Interviewer: What chemical problem does this site pose?

Designer: The target is nuclear nucleic acid-binding protein C1D from Triparma. Its largely helical site mixes leucines and isoleucines with charged and aromatic side chains, so a binder has to cover a long, greasy surface while accommodating the polar groups along it.

Interviewer: The target sequence is: MESSDLSPLRSTLTSLCSIEENLAPLLKRQAEQNALMEKIKRGEEDGAVLDLQEVAEVQTAIALAYSTIRYIHARLLGNKVEKDDEIMDGLKGCRGVMKRLRERKEKEGKEGTAGAKRQKLEK

The starting three-helix minibinder is: MSKVSKLINKGDNLFKSGSSPEDMAEIAIAMIKFLKEEILEIAKEKLSPEEYKKFKKEIRDDLA

A model of the two together, with the target as the first chain:
């Protein structure tokens, strides 16, 4: 049995383990966000603020992980995942949301750092 | 992979509704567990005991 015949299985296991490692901190952060939301709902507002961008990022990352696992499963069954497959729609949707969230964060960062050191303030 | 198929039905419903990310994450973790088990069983059936031991060692090394 040649080792090249096993490369797809090895790669797939490595990918699954990587996704699992990424999911653990996301689930923890999701639980923290939920606890904060409940605290705010109860009126226990001791200066805590829910970061809605981070909430969206965590939820979208979880959805992306799920869609990726669906893709892996289909490929393990020997299925070709076509461009118009619902799995691909899900992956594209999640990636698009992540891109939009990143662009929003960068825009807010530029506004917050408009007077950043070494910017156009010398002269 | 009938265990994974049952999880897919629930997970797809959660994905489409956009509700309960914590439930979706739990389903994803369960799917990973079953998929890893299936892949290891396939490798065990295709490989000699020595090759299977090497295969598992390579996976461990990749993750380190």
């Amino acid at each position: 049995m040649e080792s090249s015949d096993l490369s797809p299985l090895r790669s797939t296991l490595t990918s699954l383990c990587s996704i699992e490692e990424n999911l653990a901190p996301l689930l923890k952060r999701q639980a923290e966000q939920n606890a904060l939301m409940e605290k705010i709902k109860r009126g226990e507002e001791d200066g805590a603020v829910l970061d809605l961008q981070e909430v969206a990022e965590v939820q979208t990352a979880i959805a992306l992980a799920y869609s990726t696992i669906r893709y892996i499963h289909a490929r393990l069954l020997g299925n070709k995942v076509e461009k118009d497959d619902e799995i691909m729609d899900g992956l594209k949707g999640c990636r698009g949301v992540m891109k939009r969230l990143r662009e929003r964060k960068e825009k807010e960062g530029k506004e917050g750092t408009a007077g950043a050191k070494r910017q156009k303030l010398e002269k | 992979m009938s265990k994974v198929s049952k999880l897919i039905n629930k997970g797809d419903n959660l994905f489409k509704s956009g509700s309960s990310p914590e439930d979706m994450a739990e389903i994803a973790i369960a799917m990973i567990k079953f998929l890893k088990e299936e892949i290891l069983e396939i490798a065990k059936e295709k490989l000699s005991p020595e090759e299977y031991k090497k295969f598992k060692k390579e996976i461990r090394d990749d993750l380190a």

How are mutations to the binder judged?

Designer: Each trial is compared with the running best. Structures and binding changes alike are computed predictions, not laboratory measurements.

Interviewer: Can M24L be regarded as beneficial for engaging the target?

Designer: Yes, it is predicted to be beneficial and becomes the running best. On the binder's second helix, Leu24 meets the same target residues as methionine does: Ile62, Ala63 and Tyr66. The contacts don't explain the gain, though the less flexible leucine may fit this patch more readily.

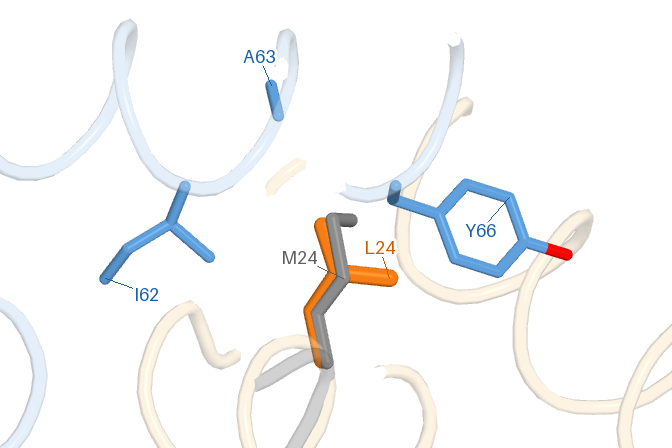
M24L beside target Ile62, Ala63 and Tyr66, with the old side chain gray, the new one orange and target residues blue. Only one of the repeated predictions is pictured each time, with dashes for its possible hydrogen bonds; the description keeps to bonds found in a majority of the models.

Interviewer: How do D12W and A28Y together affect affinity?

Designer: Predicted affinity decreases sharply, so both are dropped. On the first helix, binder Asp12 hydrogen-bonds to target Tyr66 and forms a salt bridge with target Arg70. Tryptophan lies against Tyr66 but keeps only a backbone hydrogen bond. On the second helix, Tyr28 presses against target Leu23 and Tyr66, which alanine only grazes. Lost polar bonds, crowding or both could be responsible.

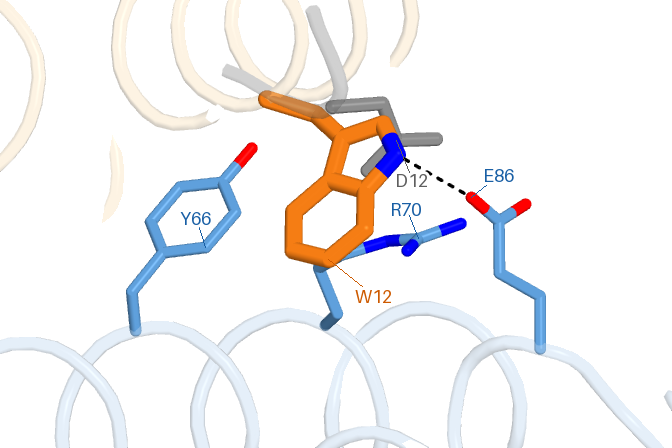
D12W with target Tyr66, Arg70 and Glu86.

Interviewer: Is A28S likely to harm binding?

Designer: No, it is predicted to be neutral and isn't adopted here. Like alanine, binder Ser28 only brushes target Leu23, Tyr66 and Ile69, which suggests room for a small hydroxyl group.

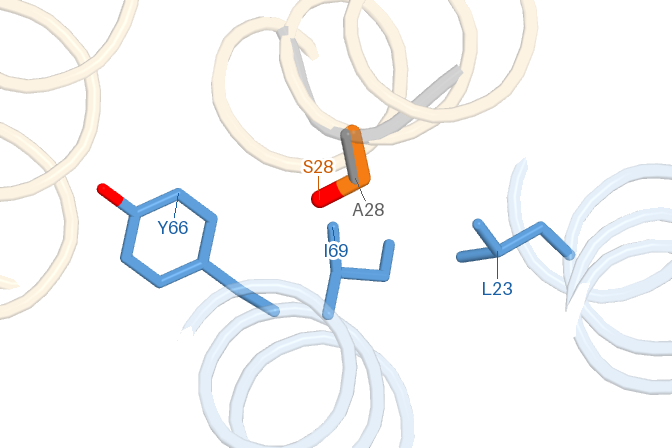
A28S with target Leu23, Tyr66 and Ile69.

Interviewer: Can D62M be considered beneficial?

Designer: No, it is inconsequential in the prediction, and the running best stands. This position on the binder's third helix trades a salt bridge with target Arg10 for contact with target Thr14. The loss and gain may roughly cancel.

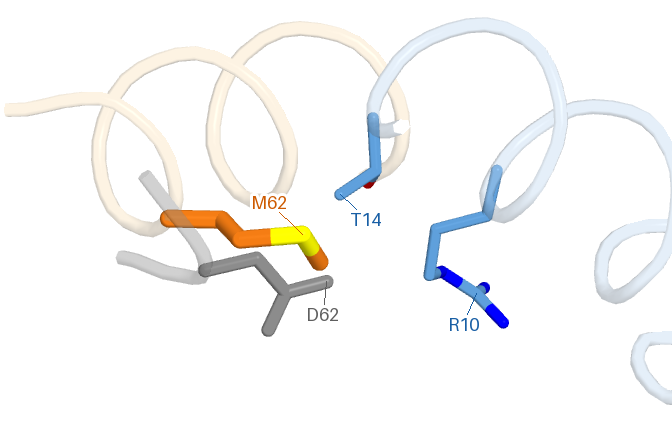
D62M with target Arg10 and Thr14.

Interviewer: What does D12N do to affinity?

Designer: It has no discernible effect on predicted affinity and isn't kept. Binder Asn12 retains the hydrogen bonding to target Tyr66 and replaces the salt bridge to target Arg70 with a hydrogen bond. A neutral polar group of similar shape seems sufficient.

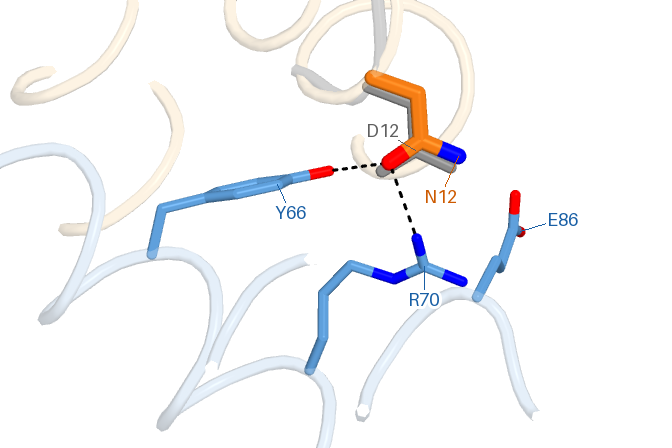
D12N with target Tyr66, Arg70 and Glu86.

Interviewer: Is the combination of I32E, I39V, L40M and K46F likely to be harmful?

Designer: Yes, it is predicted to be very harmful and is discarded. All four lie on the binder's second helix. Ile32 nestles among target Leu16, Ile19, Glu20 and Ile69; glutamate loses both isoleucines and brings its negative charge near Glu20, despite a hydrogen bond to that residue's backbone. Binder Val39 keeps its partners, Met40 has less contact with target Leu13, and Phe46 finds no steady partner. Glu32 is the likeliest cause, but it isn't tested alone.

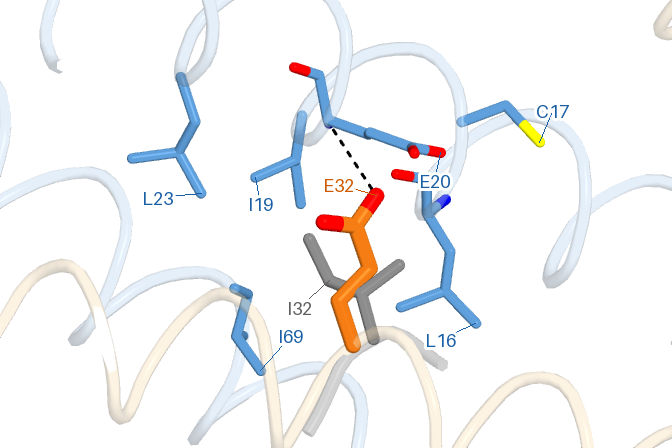
I32E with target Leu16, Ile19, Glu20 and Ile69.

Interviewer: Can D12N paired with I39V be regarded as beneficial?

Designer: No, the pair is computed to be inconsequential, so neither is taken up. Binder Asn12 again hydrogen-bonds to target Tyr66 and Arg70. Valine, one carbon smaller than isoleucine, still reaches target Leu9, Thr12, Leu13 and Leu76, which may be why little changes.

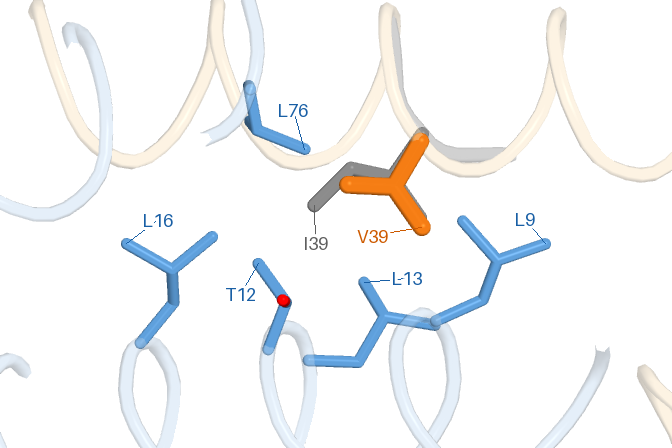
I39V with target Leu9, Thr12, Leu13 and Leu76.

Interviewer: Evaluate the effect of I8Q, E22Q, I27L and I29L on affinity.

Designer: Modelled affinity shows no discernible change, and the running best stays. On the first helix, Gln8 turns a nonpolar contact with target His73 into a hydrogen bond. On the second, Gln22 gains a hydrogen bond to target Asn34, Leu27 settles against target Tyr66, and Leu29 adds target Glu20 to its contact with Leu23. Extra contacts don't necessarily add up to a better design.

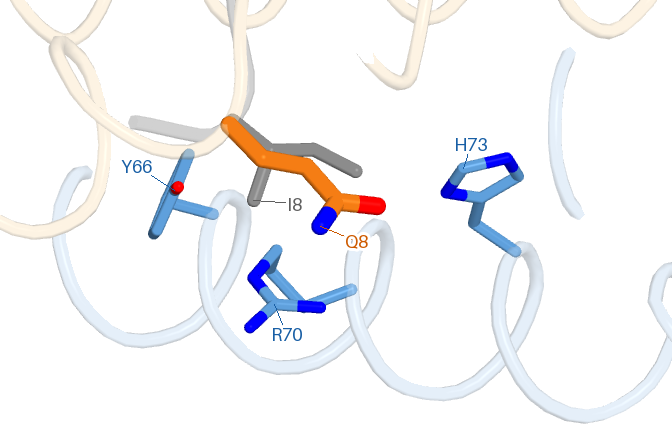
I8Q with target Tyr66, Arg70 and His73.

Interviewer: Are A28S, I39V, I59S and D62M together likely to harm binding?

Designer: No, they are predicted to help, and all four enter the running best. Binder Ser28 and Val39 keep the same neighbours. On the third helix, Ser59 largely withdraws from target Leu13, while Met62 gives up aspartate's salt bridge and spreads across target Arg10, Leu13, Thr14 and Cys17. Since D62M alone is neutral, shrinking binder residue 59 may make room for the methionine, but the credit belongs to the set.

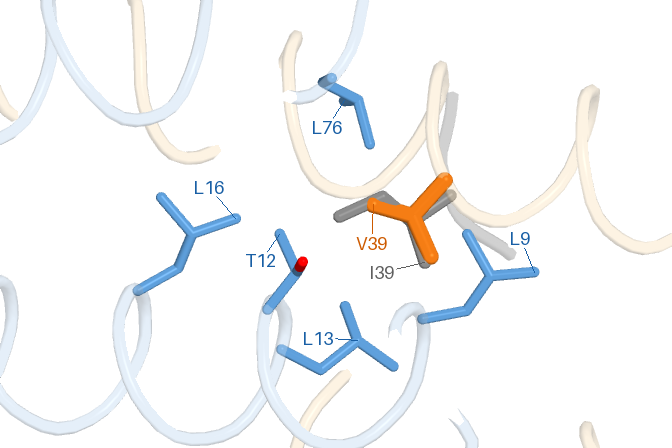
I39V with target Leu9, Thr12, Leu13, Leu16 and Leu76.

Interviewer: Can L35I with K36Y be called beneficial?

Designer: No, the predicted effect is inconsequential, and the pair is set aside. On the second helix, Ile35 keeps leucine's contacts with target Leu16 and His73. Binder Tyr36 still touches target Leu13 but loses lysine's salt bridge to target Glu20, while binder Glu38 gains a hydrogen bond to His73. These changes may offset each other.

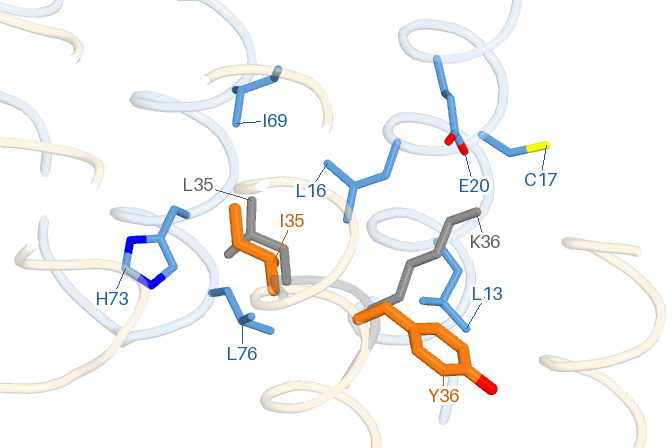
L35I and K36Y with target Leu13, Leu16, Glu20 and His73.

Interviewer: How does D12N affect affinity in the current running best?

Designer: There is no discernible predicted effect, so binder Asp12 stays. Asparagine once more hydrogen-bonds to target Tyr66 and Arg70, supporting the inference that the negative charge is dispensable.

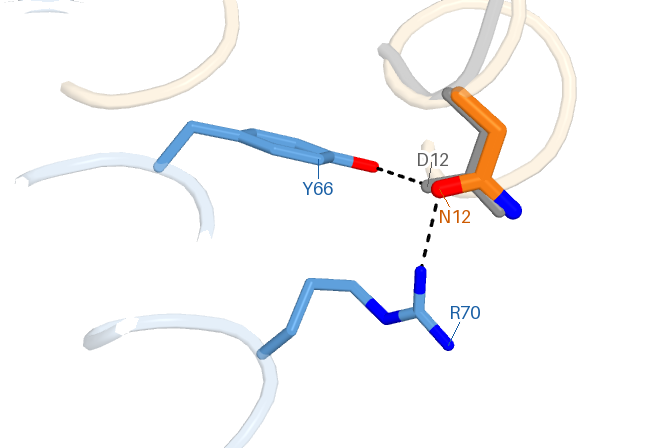
D12N with target Tyr66 and Arg70.

Interviewer: Is G11W with F55Y likely to be harmful?

Designer: Yes, it is expected to weaken binding, and both are rejected. Replacing a first-helix glycine that scarcely meets the target, Trp11 contacts target Ala63 and Tyr66, and binder Phe15 loses both, which suggests displacement. On the third helix, Phe55 rests against target Leu9, Arg10 and Leu13; tyrosine keeps Arg10 and hydrogen-bonds to the Leu9 backbone, but gives up the nonpolar contact with both leucines. Either mutation could be costly.

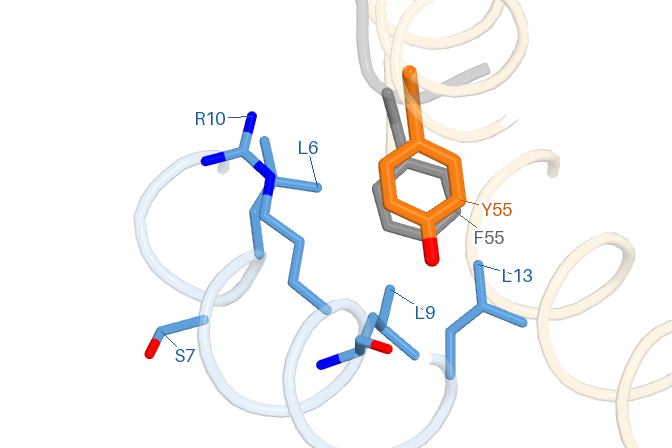
F55Y with target Leu6, Leu9, Arg10 and Leu13.

Interviewer: Can L24I be regarded as beneficial for engagement?

Designer: No, it is predicted to be detrimental, so binder Leu24 remains. Isoleucine keeps target Ile62 and Tyr66 but loses Ala63. With leucine also outperforming methionine, this patch appears sensitive to shape, and branching next to the backbone may suit it poorly.

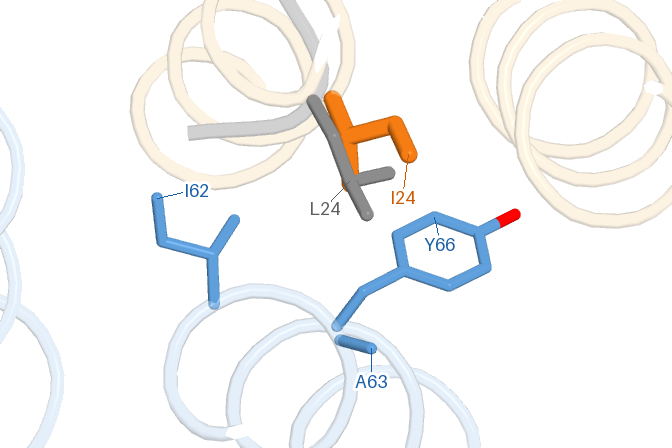
L24I with target Ile62, Ala63 and Tyr66.

Interviewer: What is the effect of E38Q, V39E, I42L and L63Y on affinity?

Designer: Computed affinity decreases, and none is kept. Binder Glu39 loses valine's contacts with target Leu13 and Leu76, and nearby Leu42 shifts from target Leu76 to Leu9. Binder Gln38 stays peripheral, while Tyr63 on the third helix still meets target Leu13. A charge among leucines is a plausible cause, though the trial doesn't isolate it.

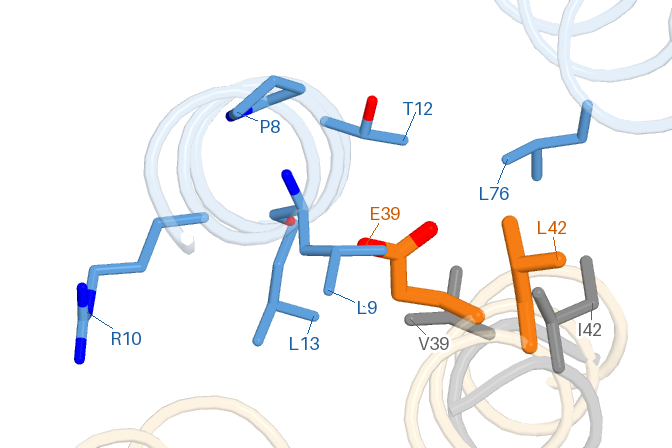
V39E and I42L with target Leu9, Thr12, Leu13 and Leu76.

Interviewer: Is S5E likely to hurt binding?

Designer: No, it is modelled as neutral, and serine stays. This first-helix position only skims target His73, and glutamate adds just a glancing contact with target Leu77, probably too little to matter.

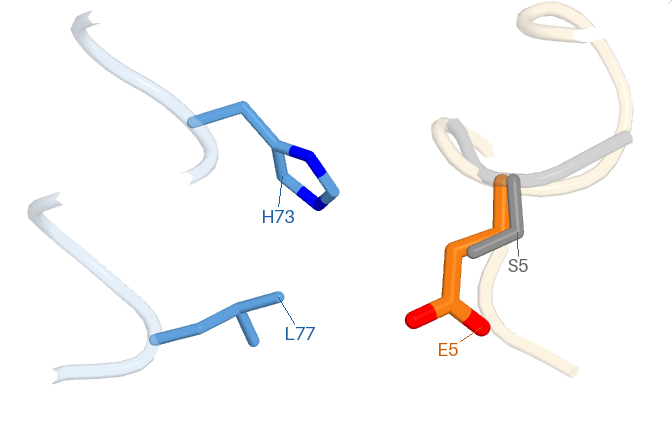
S5E with target His73 and Leu77.

Interviewer: Can I29V with E38D be considered beneficial?

Designer: No, the pair is predicted to be inconsequential and isn't carried forward. Binder Val29 still reaches target Leu23, while Asp38 loses only glutamate's faint contacts with target His73 and Leu76. Shortening these second-helix side chains appears to cost little in this design.

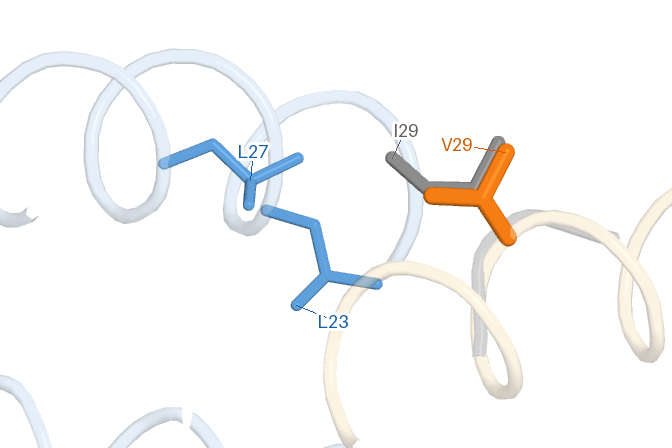
I29V with target Leu23 and Leu27.

Interviewer: Evaluate the effect of L35I and L47A on affinity.

Designer: Predicted affinity increases, and both join the running best. Binder Ile35 keeps target Leu16 and His73, and binder Glu38 gains a hydrogen bond to His73, as in the other trial containing L35I. In the loop before the third helix, Ala47 meets target Leu6, whereas leucine has no steady partner in the preceding design. The smaller residue may let the loop approach, but neither mutation is tested alone.

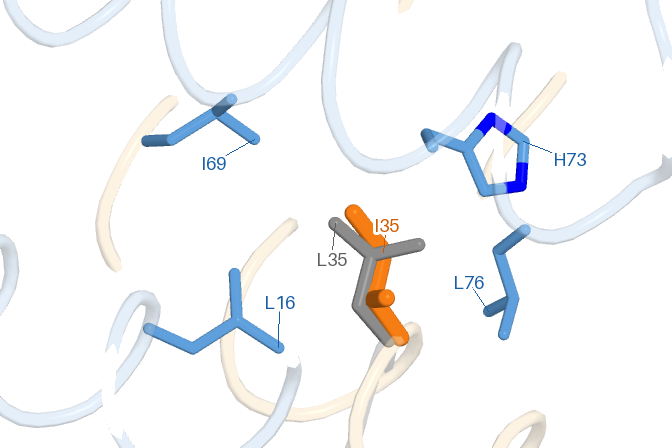
L35I with target Leu16, Ile69, His73 and Leu76.

Interviewer: Which design is best overall?

Designer: The one carrying M24L, A28S, L35I, I39V, L47A, I59S and D62M. It is predicted to bind far better than the start, with a confidently modelled interface. Its sequence is: MSKVSKLINKGDNLFKSGSSPEDLAEISIAMIKFIKEEVLEIAKEKASPEEYKKFKKESRDMLA

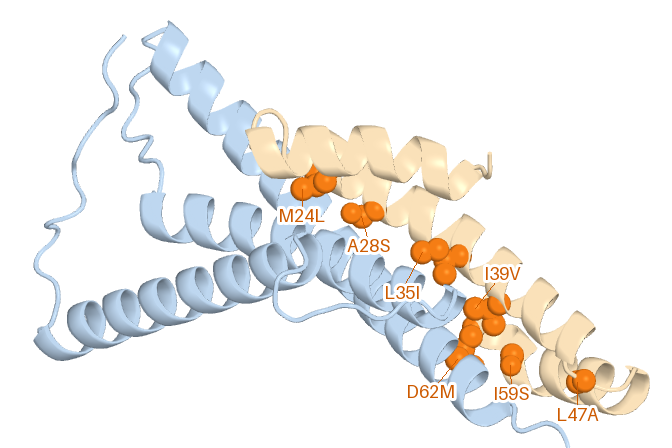
The whole final complex, with the target pale blue, the binder pale orange and side chains that differ from the start as orange spheres.

Interviewer: What does this target want from a binder?

Designer: The predictions favor a well-fitted nonpolar stripe along the binder's second helix: leucine at 24 against target Ile62, Ala63 and Tyr66, isoleucines at 32 and 35 around target Leu16, and valine or isoleucine at 39 among target Leu9, Leu13 and Leu76. Binder Phe15 and Phe55 extend that surface from the flanking helices. Met62 is favored in a set that includes the small Ser59, and Ala47 in company with Ile35.

For the polar groups, they favor aspartate or asparagine at binder position 12, facing target Tyr66 and Arg70. The best model also pairs binder Lys36 with target Glu20, binder Glu38 with target His73, and binder Glu58 with target Arg10.

They disfavor isoleucine at binder position 24. The other warnings come from combined mutations and are less certain: avoid glutamate at 32 or 39, bulky aromatics at 11, 12 or 28 around target Tyr66, and tyrosine in place of binder Phe55.